Biochemist: A tryptophan on one of its helices is the most distinctive residue at this site on the DUF559 domain-containing protein from Modestobacter. The binder is a 93-residue minibinder.

The target sequence is MLDPRAQSRPESLTRYWLGTSDLPAPELQLPVTDRRGRVVAHGDLGYSRWKVLLEYEGRQHAEAGQFDRDIDRYSLMAAGGWLVLRFARRHLTGPWTVVNRTRGALLSQGWRPGQG

The starting binder is GELSEEEREELLLEKEELEEELEELIKIFFRWMRKVGRLYSRLIEAKDEEKPDEKVIAKLEREIEETKKILNKIDDAFKAVFERLEEIEEELQ

In silico complex, binder last:
């Protein structure tokens, strides 16, 4: 079992908290598909069955060039029915915020407790 | 400054105490997480009935909110312990 004290990267902490929760295990490097099933992007962490994507928002995303690229990407994901959760580091150093918000997103996207 | 042997020993003792606290917080977190999971299952089942009972739903929603408050307190405690452990690790380098 991974030790949270050994996890220093935001993505690794997120995977640890979700992987030790009662939610489904998250997928890595998942295809983001449009409504016809075509891959239009890839996400780092999430749930393709329920179209939930989790992203860590670093300081670099506030820069103008990154902001413009993100607008197009998020619009494509939203048009495909994807719900994107964005987390800052402060949300990932404790176990509850990421699990609670991910549960809410999964429930809103049709996940039911016990589905795996 | 540079740590004396006495200061290093004190940090190592604090680290051990915090690691024990972290292990206990993890156990408590999983216990309360399982409880909130069961409450969500009951809530979804109650909402899926042909004629849902709003009093049962409201009661389950209140229990979930109370359980979330406890989980938030556990989260705050975990963050504090985790942050102090990171500080100690940096000082011991």
């Amino acid at each position: 079992m991974l030790d949270p004290r050994a996890q220093s990267r935001p993505e690794s902490l997120t995977r640890y908290w979700l992987g030790t929760s009662d939610l489904p295990a998250p997928e890595l490097q998942l295809p983001v598909t449009d409504r016809r099933g075509r891959v239009v992007a890839h996400g780092d962490l999430g749930y393709s069955r329920w179209k939930v994507l989790l992203e860590y928002e670093g300081r670099q995303h506030a820069e103008a060039g990154q902001f413009d690229r993100d607008i197009d990407r998020y619009s494509l994901m939203a048009a495909g029915g994807w719900l994107v959760l964005r987390f800052a580091r402060r949300h990932l150093t404790g176990p509850w915020t990421v699990v609670n918000r991910t549960r809410g997103a999964l429930l809103s996207q049709g996940w039911r407790p016990g589905q795996g | 400054g540079e740590l004396s042997e006495e200061e290093r020993e004190e940090l190592l003792l604090e680290k051990e105490e915090l690691e024990e606290e972290l292990e206990e917080l993890i156990k408590i977190f999983f216990r309360w997480m399982r409880k909130v999971g069961r409450l969500y299952s009951r809530l979804i089942e109650a909402k899926d009935e042909e004629k849902p009972d709003e009093k049962v739903i409201a009661k389950l929603e209140r229990e979930i909110e109370e359980t979330k408050k406890i989980l938030n307190k556990i989260d705050d405690a975990f963050k504090a312990v985790f942050e102090r452990l990171e500080e100690i690790e940096e000082e011991l380098q």

How does the binder sit?

Structural biologist: Both its helices surround that tryptophan, the target's W96, with the neighbouring P95 also covered. The interface extends to the target's P4 and R5 at one end and its L107 and P113 at the other. Every structure and binding outcome here is computed, not measured. Each variant carries swaps in the binder and is compared with the baseline, the best design so far.

Biochemist: Is the variant with L71→V and F78→A predicted to strengthen or weaken binding?

Structural biologist: Predicted to weaken it greatly. In the baseline, both residues sit on helix 2, L71 against target W96 and F78 against target W17 and P95. The variant has no reliable placement. Both swaps remove hydrophobic bulk, so lost packing is plausible, but I can't divide the blame.

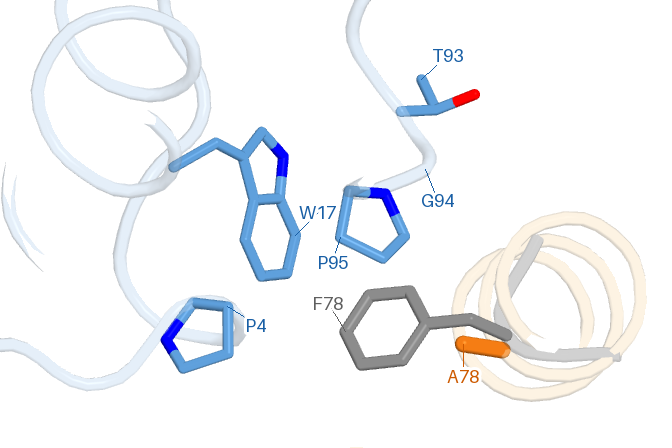
F78→A overlaid on the earlier pose near target W17 and P95, with the old side chain gray, the new one orange and target residues blue. The close-ups each come from a single predicted structure, whose polar contacts are dashed; some don't hold up in repeat predictions, and the text doesn't count them.

Biochemist: Is L22→M with E86→Q harmful or helpful?

Structural biologist: Very harmful, the prediction suggests. L22 on helix 1 lies against target R5, and E86 on helix 2 forms a salt bridge with target R89. Methionine is more flexible and glutamine is uncharged, but with no dependable complex I can't say which matters.

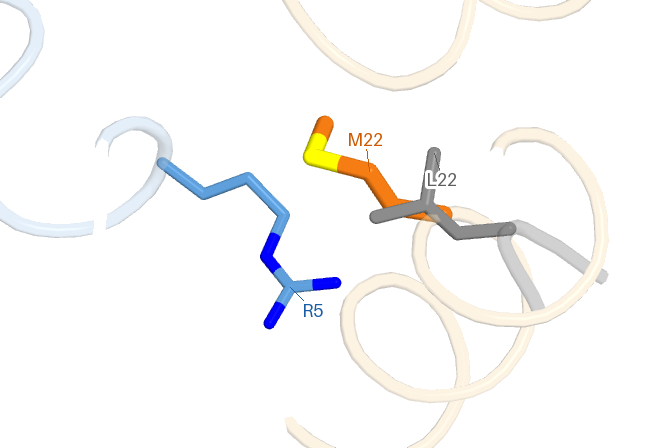
L22→M beside target R5.

Biochemist: Does K79→E weaken or strengthen binding?

Structural biologist: It weakens predicted binding sharply, leaving the binder's placement uncertain. The swap reverses a charge on helix 2, but K79 only grazes target R90, T93 and G94, so the contacts don't explain such a loss.

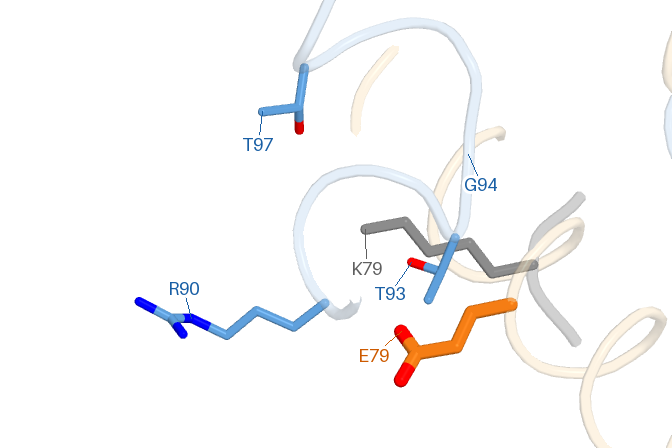
K79→E near target R90, T93 and G94.

Biochemist: I44→L would impair recognition of the target. True?

Structural biologist: True, predicted recognition is badly impaired. I44 on helix 1 meets target L107 and P113, while leucine keeps only P113. The side chains are the same size, so branching may matter, though the penalty is large for that change in contact.

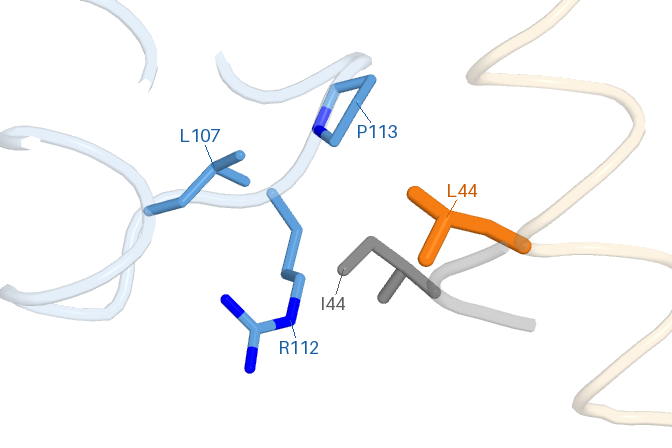
I44→L with target L107, R112 and P113.

Biochemist: Tell me if E19→Y compromises binding.

Structural biologist: Yes, predicted binding is compromised, though less severely. E19 on helix 1 packs against target R5 and forms a salt bridge with it. Tyrosine keeps the packing but has no charge to pair with the arginine, which probably accounts for the drop.

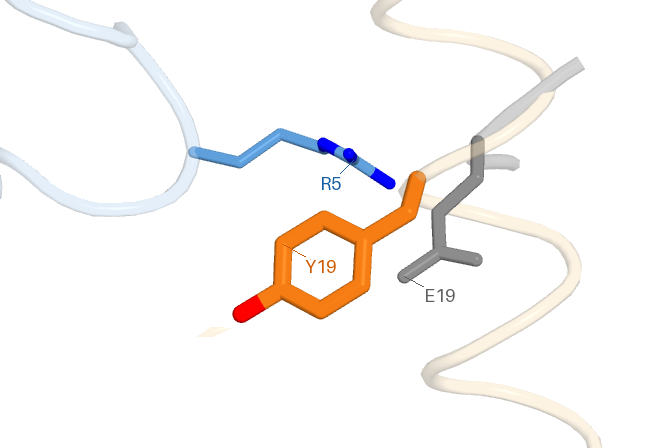
E19→Y beside target R5.

Biochemist: Is F29→Q favourable or unfavourable for binding?

Structural biologist: Strongly unfavourable in the prediction. F29 on helix 1 rests against target P95 and W96, and with glutamine no convincing complex emerges. A flexible polar side chain is probably a poor substitute for a flat face against those rings.

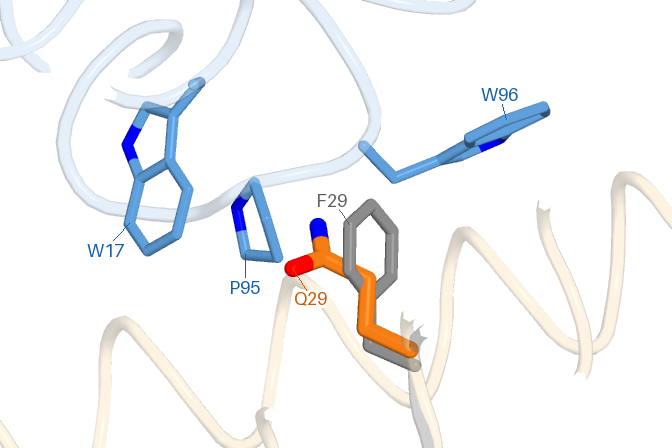
F29→Q overlaid on the earlier pose near target W17, P95 and W96.

Biochemist: Are L71→R and F82→V together predicted to strengthen or weaken binding?

Structural biologist: Predicted to weaken it markedly, with no trustworthy pose. Arginine puts a long, charged side chain where L71 meets target W96. Valine shortens F82, the helix 2 residue covering target P4 and R5. Either could be responsible.

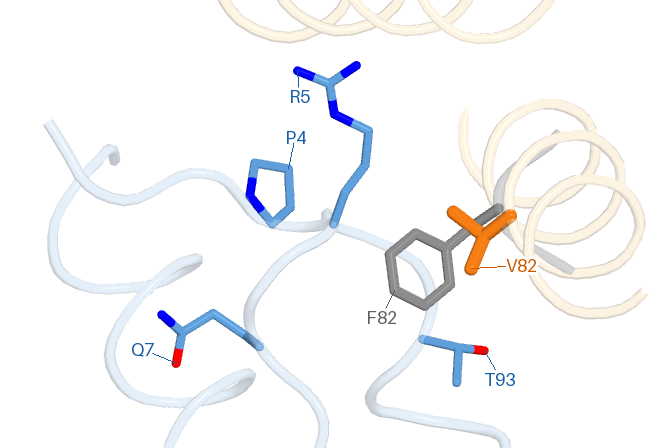
F82→V overlaid on the earlier pose near target P4 and R5.

Biochemist: Is F78→N harmful or helpful?

Structural biologist: Very harmful, by prediction, and the binder's position becomes unclear. This time the change at 78 stands alone. A small polar amide presumably can't cover target W17 and P95 as the phenyl ring does.

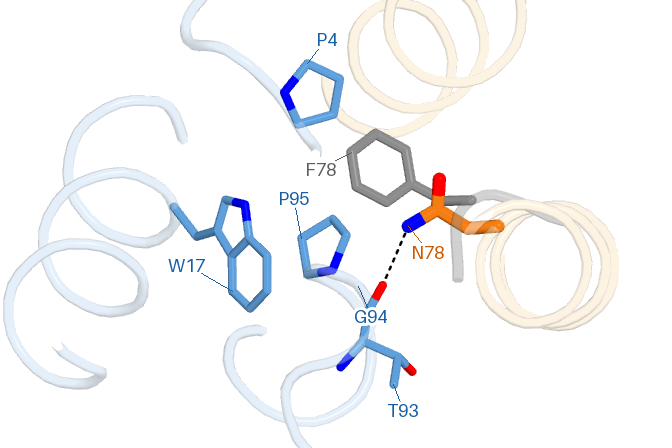
F78→N among target W17, G94 and P95.

Biochemist: Does L71→N with D75→Q weaken or strengthen binding?

Structural biologist: It weakens modelled binding greatly. L71 packs against target W96, while D75 on helix 2 lies against target G94 and W96 and hydrogen-bonds to the W96 backbone. The variant docks unreliably. Longer, neutral glutamine may miss that bond, but the effect of asparagine can't be separated out.

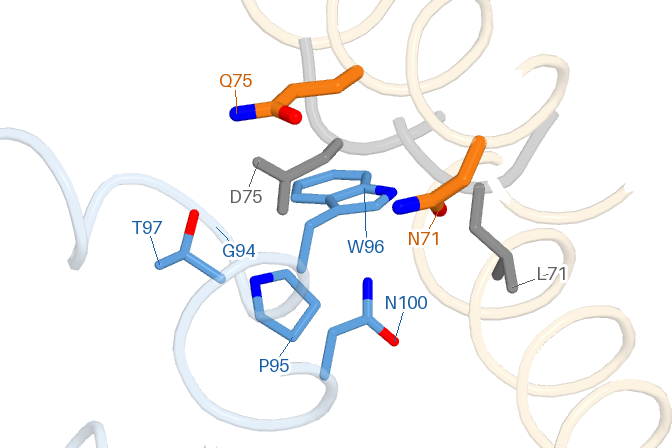
D75→Q and L71→N around target G94, W96 and T97.

Biochemist: K68→D would impair recognition. True?

Structural biologist: Not true; predicted recognition improves, and this becomes the baseline. K68 on helix 2 merely leans on target W96, whereas aspartate hydrogen-bonds to it. Binder N72 gives up its own bond to W96 and binder M33 loses its packing there, while D75 gains a bond to the target's T97 backbone. A short acceptor seems to suit the tryptophan, whose ring NH is a donor.

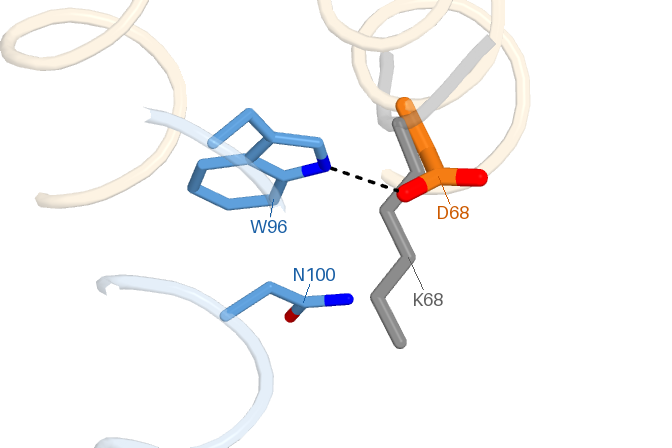
K68→D near target W96 and N100.

Biochemist: Tell me if E19→M with D75→F compromises binding.

Structural biologist: Yes, predicted binding is severely compromised, with no credible docking. In this baseline E19 hardly reaches target R5, but D75 hydrogen-bonds to the target's W96 and T97 backbone and to the T97 side chain. Phenylalanine can make none of those bonds, so I suspect that swap, without being able to isolate it.

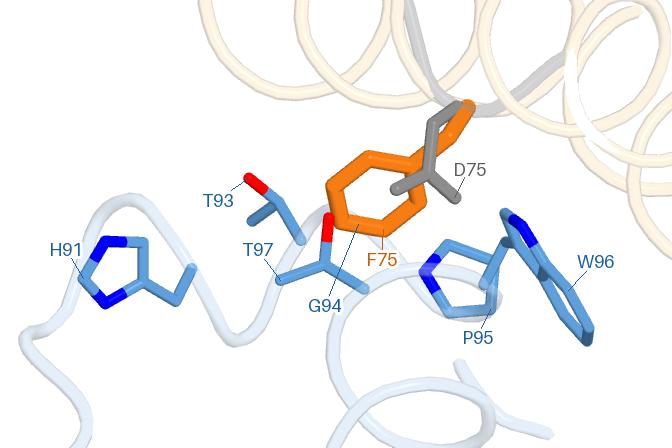
D75→F overlaid on the earlier pose near target G94, W96 and T97.

Biochemist: Is F29→H favourable or unfavourable?

Structural biologist: Neither; it looks neutral in the prediction, so F29 stays. Histidine keeps phenylalanine's contacts with target W17 and P95 but loses W96. Binder M33 moves from target S21 back onto W96, and binder K79 loses target T93. Given the glutamine result, a flat ring seems to be what this position needs.

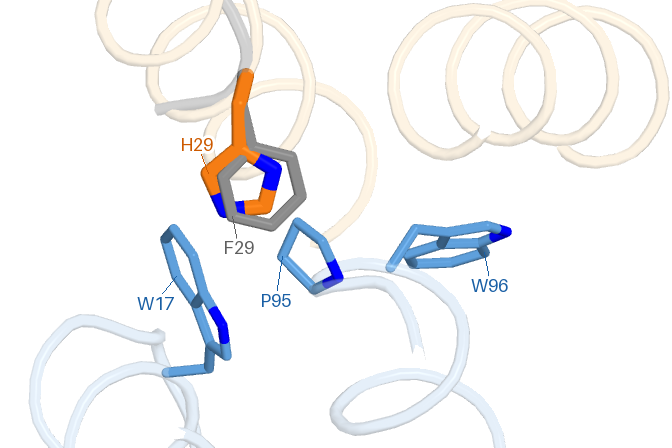
F29→H with target W17, P95 and W96.

Biochemist: Is F30→T predicted to strengthen or weaken binding?

Structural biologist: Neither; predicted binding stays about the same, and the baseline stands. F30 on helix 1 covers target Y16 and T20, while threonine makes no lasting contact. Binder F82 picks up target W17, and binder L22 loses target R5. The ring at 30 appears dispensable.

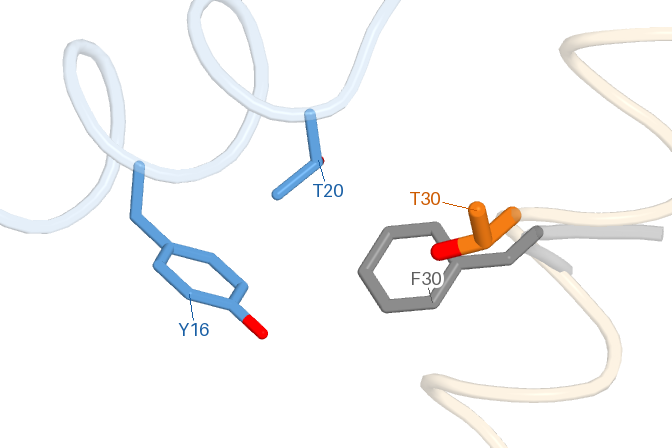
F30→T near target Y16 and T20.

Biochemist: Is F78→W harmful or helpful?

Structural biologist: Apparently very harmful, with no well-defined complex predicted. Tryptophan is aromatic too, but may be too large for the space F78 fills against target W17 and P95. Since asparagine also fares badly, both size and chemistry seem to count.

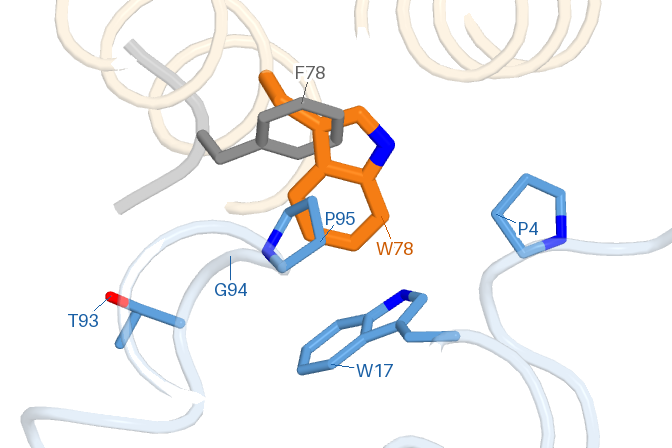
F78→W among target W17, G94 and P95.

Biochemist: Does E86→Y weaken or strengthen binding?

Structural biologist: Neither; predicted binding is steady, and the swap isn't kept. The salt bridge with target R89 gives way to packing on target T93. Binder I44 gains target L107 and binder F82 gains target W17, which binder F29 loses. The salt bridge looks replaceable, at least when new packing comes with the change.

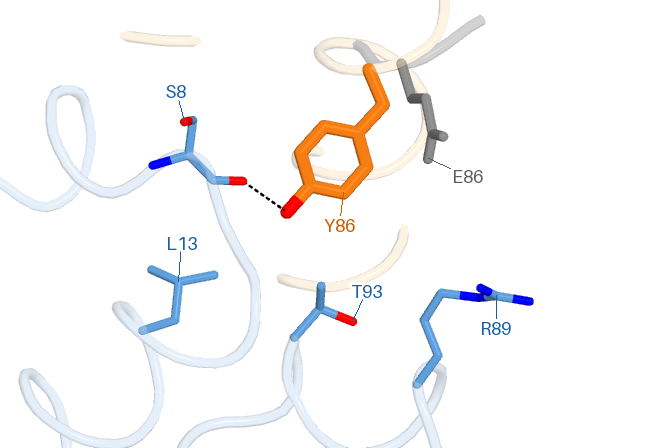
E86→Y near target R89 and T93.

Biochemist: F30→K with L71→G would impair recognition. True?

Structural biologist: Not true; recognition is predicted to improve, and both swaps enter the baseline. Lysine keeps target T20 but drops Y16, and glycine scarcely contacts target W96, where leucine packed. Binder W32 now meets W96, binder Y40 gains target L107, and binder F29 trades target W17 for V99. Removing the leucine may let the helices settle differently around W96, but neither swap can be credited alone.

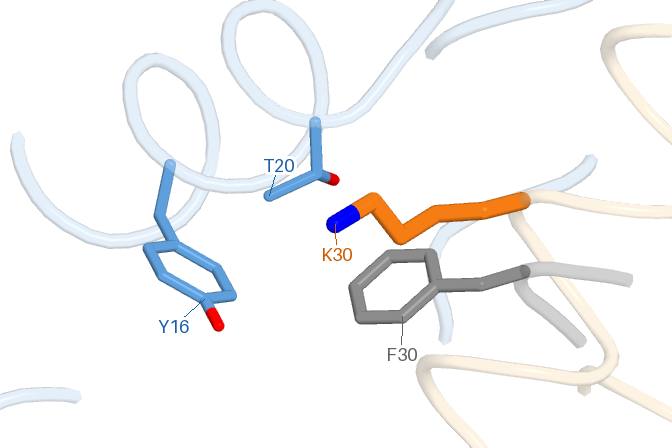
F30→K near target Y16 and T20.

Biochemist: Tell me if F29→W compromises binding.

Structural biologist: It doesn't; it strengthens predicted binding and is carried forward. In this baseline F29 touches target T20, P95 and V99. Tryptophan keeps P95 and V99, reaches target W96 and hydrogen-bonds to T20, although binder I74 loses W96. The likely advantage is a broader flat ring that also carries a donor.

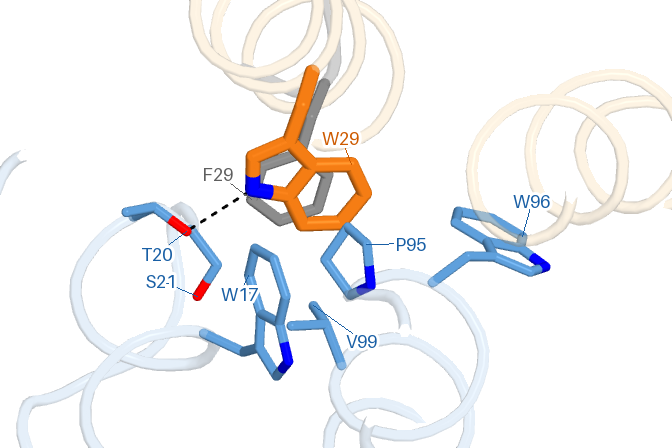
F29→W with target T20, P95, W96 and V99.

Biochemist: Is T67→Y with G71→Y favourable or unfavourable?

Structural biologist: Unfavourable, as modelled, so the baseline stands. T67 on helix 2 packs against target W96, and its replacement has no stable target contact. Y71 does pack on W96, while binder W29 gains target S21 and binder I44 gains target L107. Added contact isn't enough here. Crowding or the loss of T67 could explain that, and the pair doesn't distinguish them.

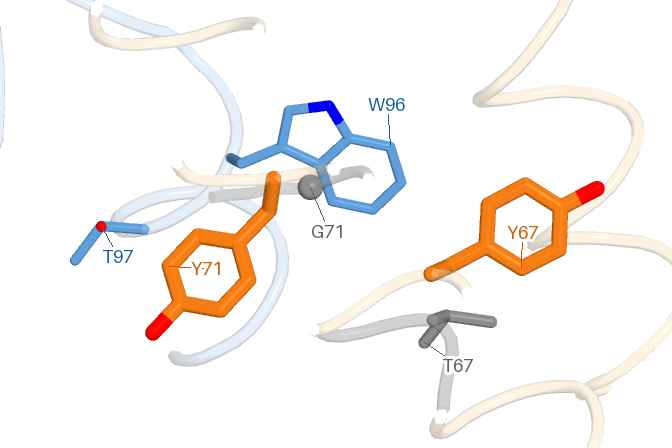
G71→Y and T67→Y near target W96 and T97.

Biochemist: Which design comes out best overall?

Structural biologist: The one carrying F29→W, F30→K, K68→D and L71→G. Its predicted binding is far better than the start's, and its interface is modelled with confidence.

Its sequence is GELSEEEREELLLEKEELEEELEELIKIWKRWMRKVGRLYSRLIEAKDEEKPDEKVIAKLEREIEETDKIGNKIDDAFKAVFERLEEIEEELQ

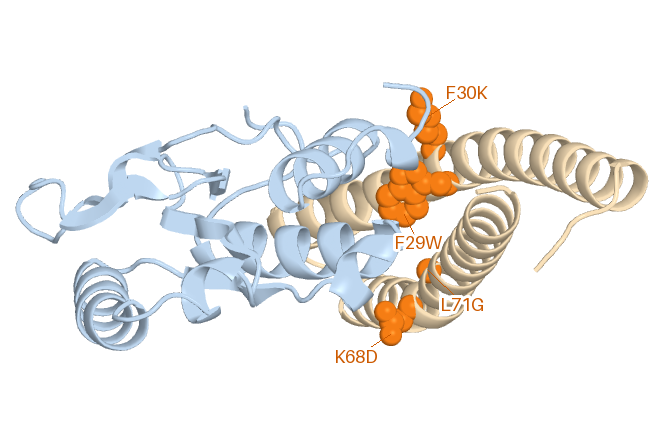
The whole final complex, with the target pale blue, the binder pale orange and side chains that differ from the start as orange spheres.

Biochemist: So what does this target want from a binder?

Structural biologist: The predictions favour surrounding target W96 with packing from binder W29, W32, M33, V36 and T67, plus a short hydrogen-bond acceptor at 68. Binder 29 prefers a flat ring, ideally tryptophan, which also bonds to target T20. Binder 78 prefers phenylalanine against target W17 and P95. Aspartate at 75 suits the target's W96 and T97 backbone, though it is only ever replaced alongside another swap.

At the ends, they favour keeping isoleucine at binder 44 near target P113 and an acid at binder 19. In the final model, binder L22 and F82 cover target P4 and R5, and binder E89 supplies the salt bridge to R5. Binder 30 and 86 look more tolerant, and glycine at 71 is supported only in combination with K30.

They argue against glutamine at binder 29, asparagine or tryptophan at 78, leucine at 44, tyrosine at 19, paired tyrosines at 67 and 71, and glutamate at 79, although the contacts offer no reason for that last one.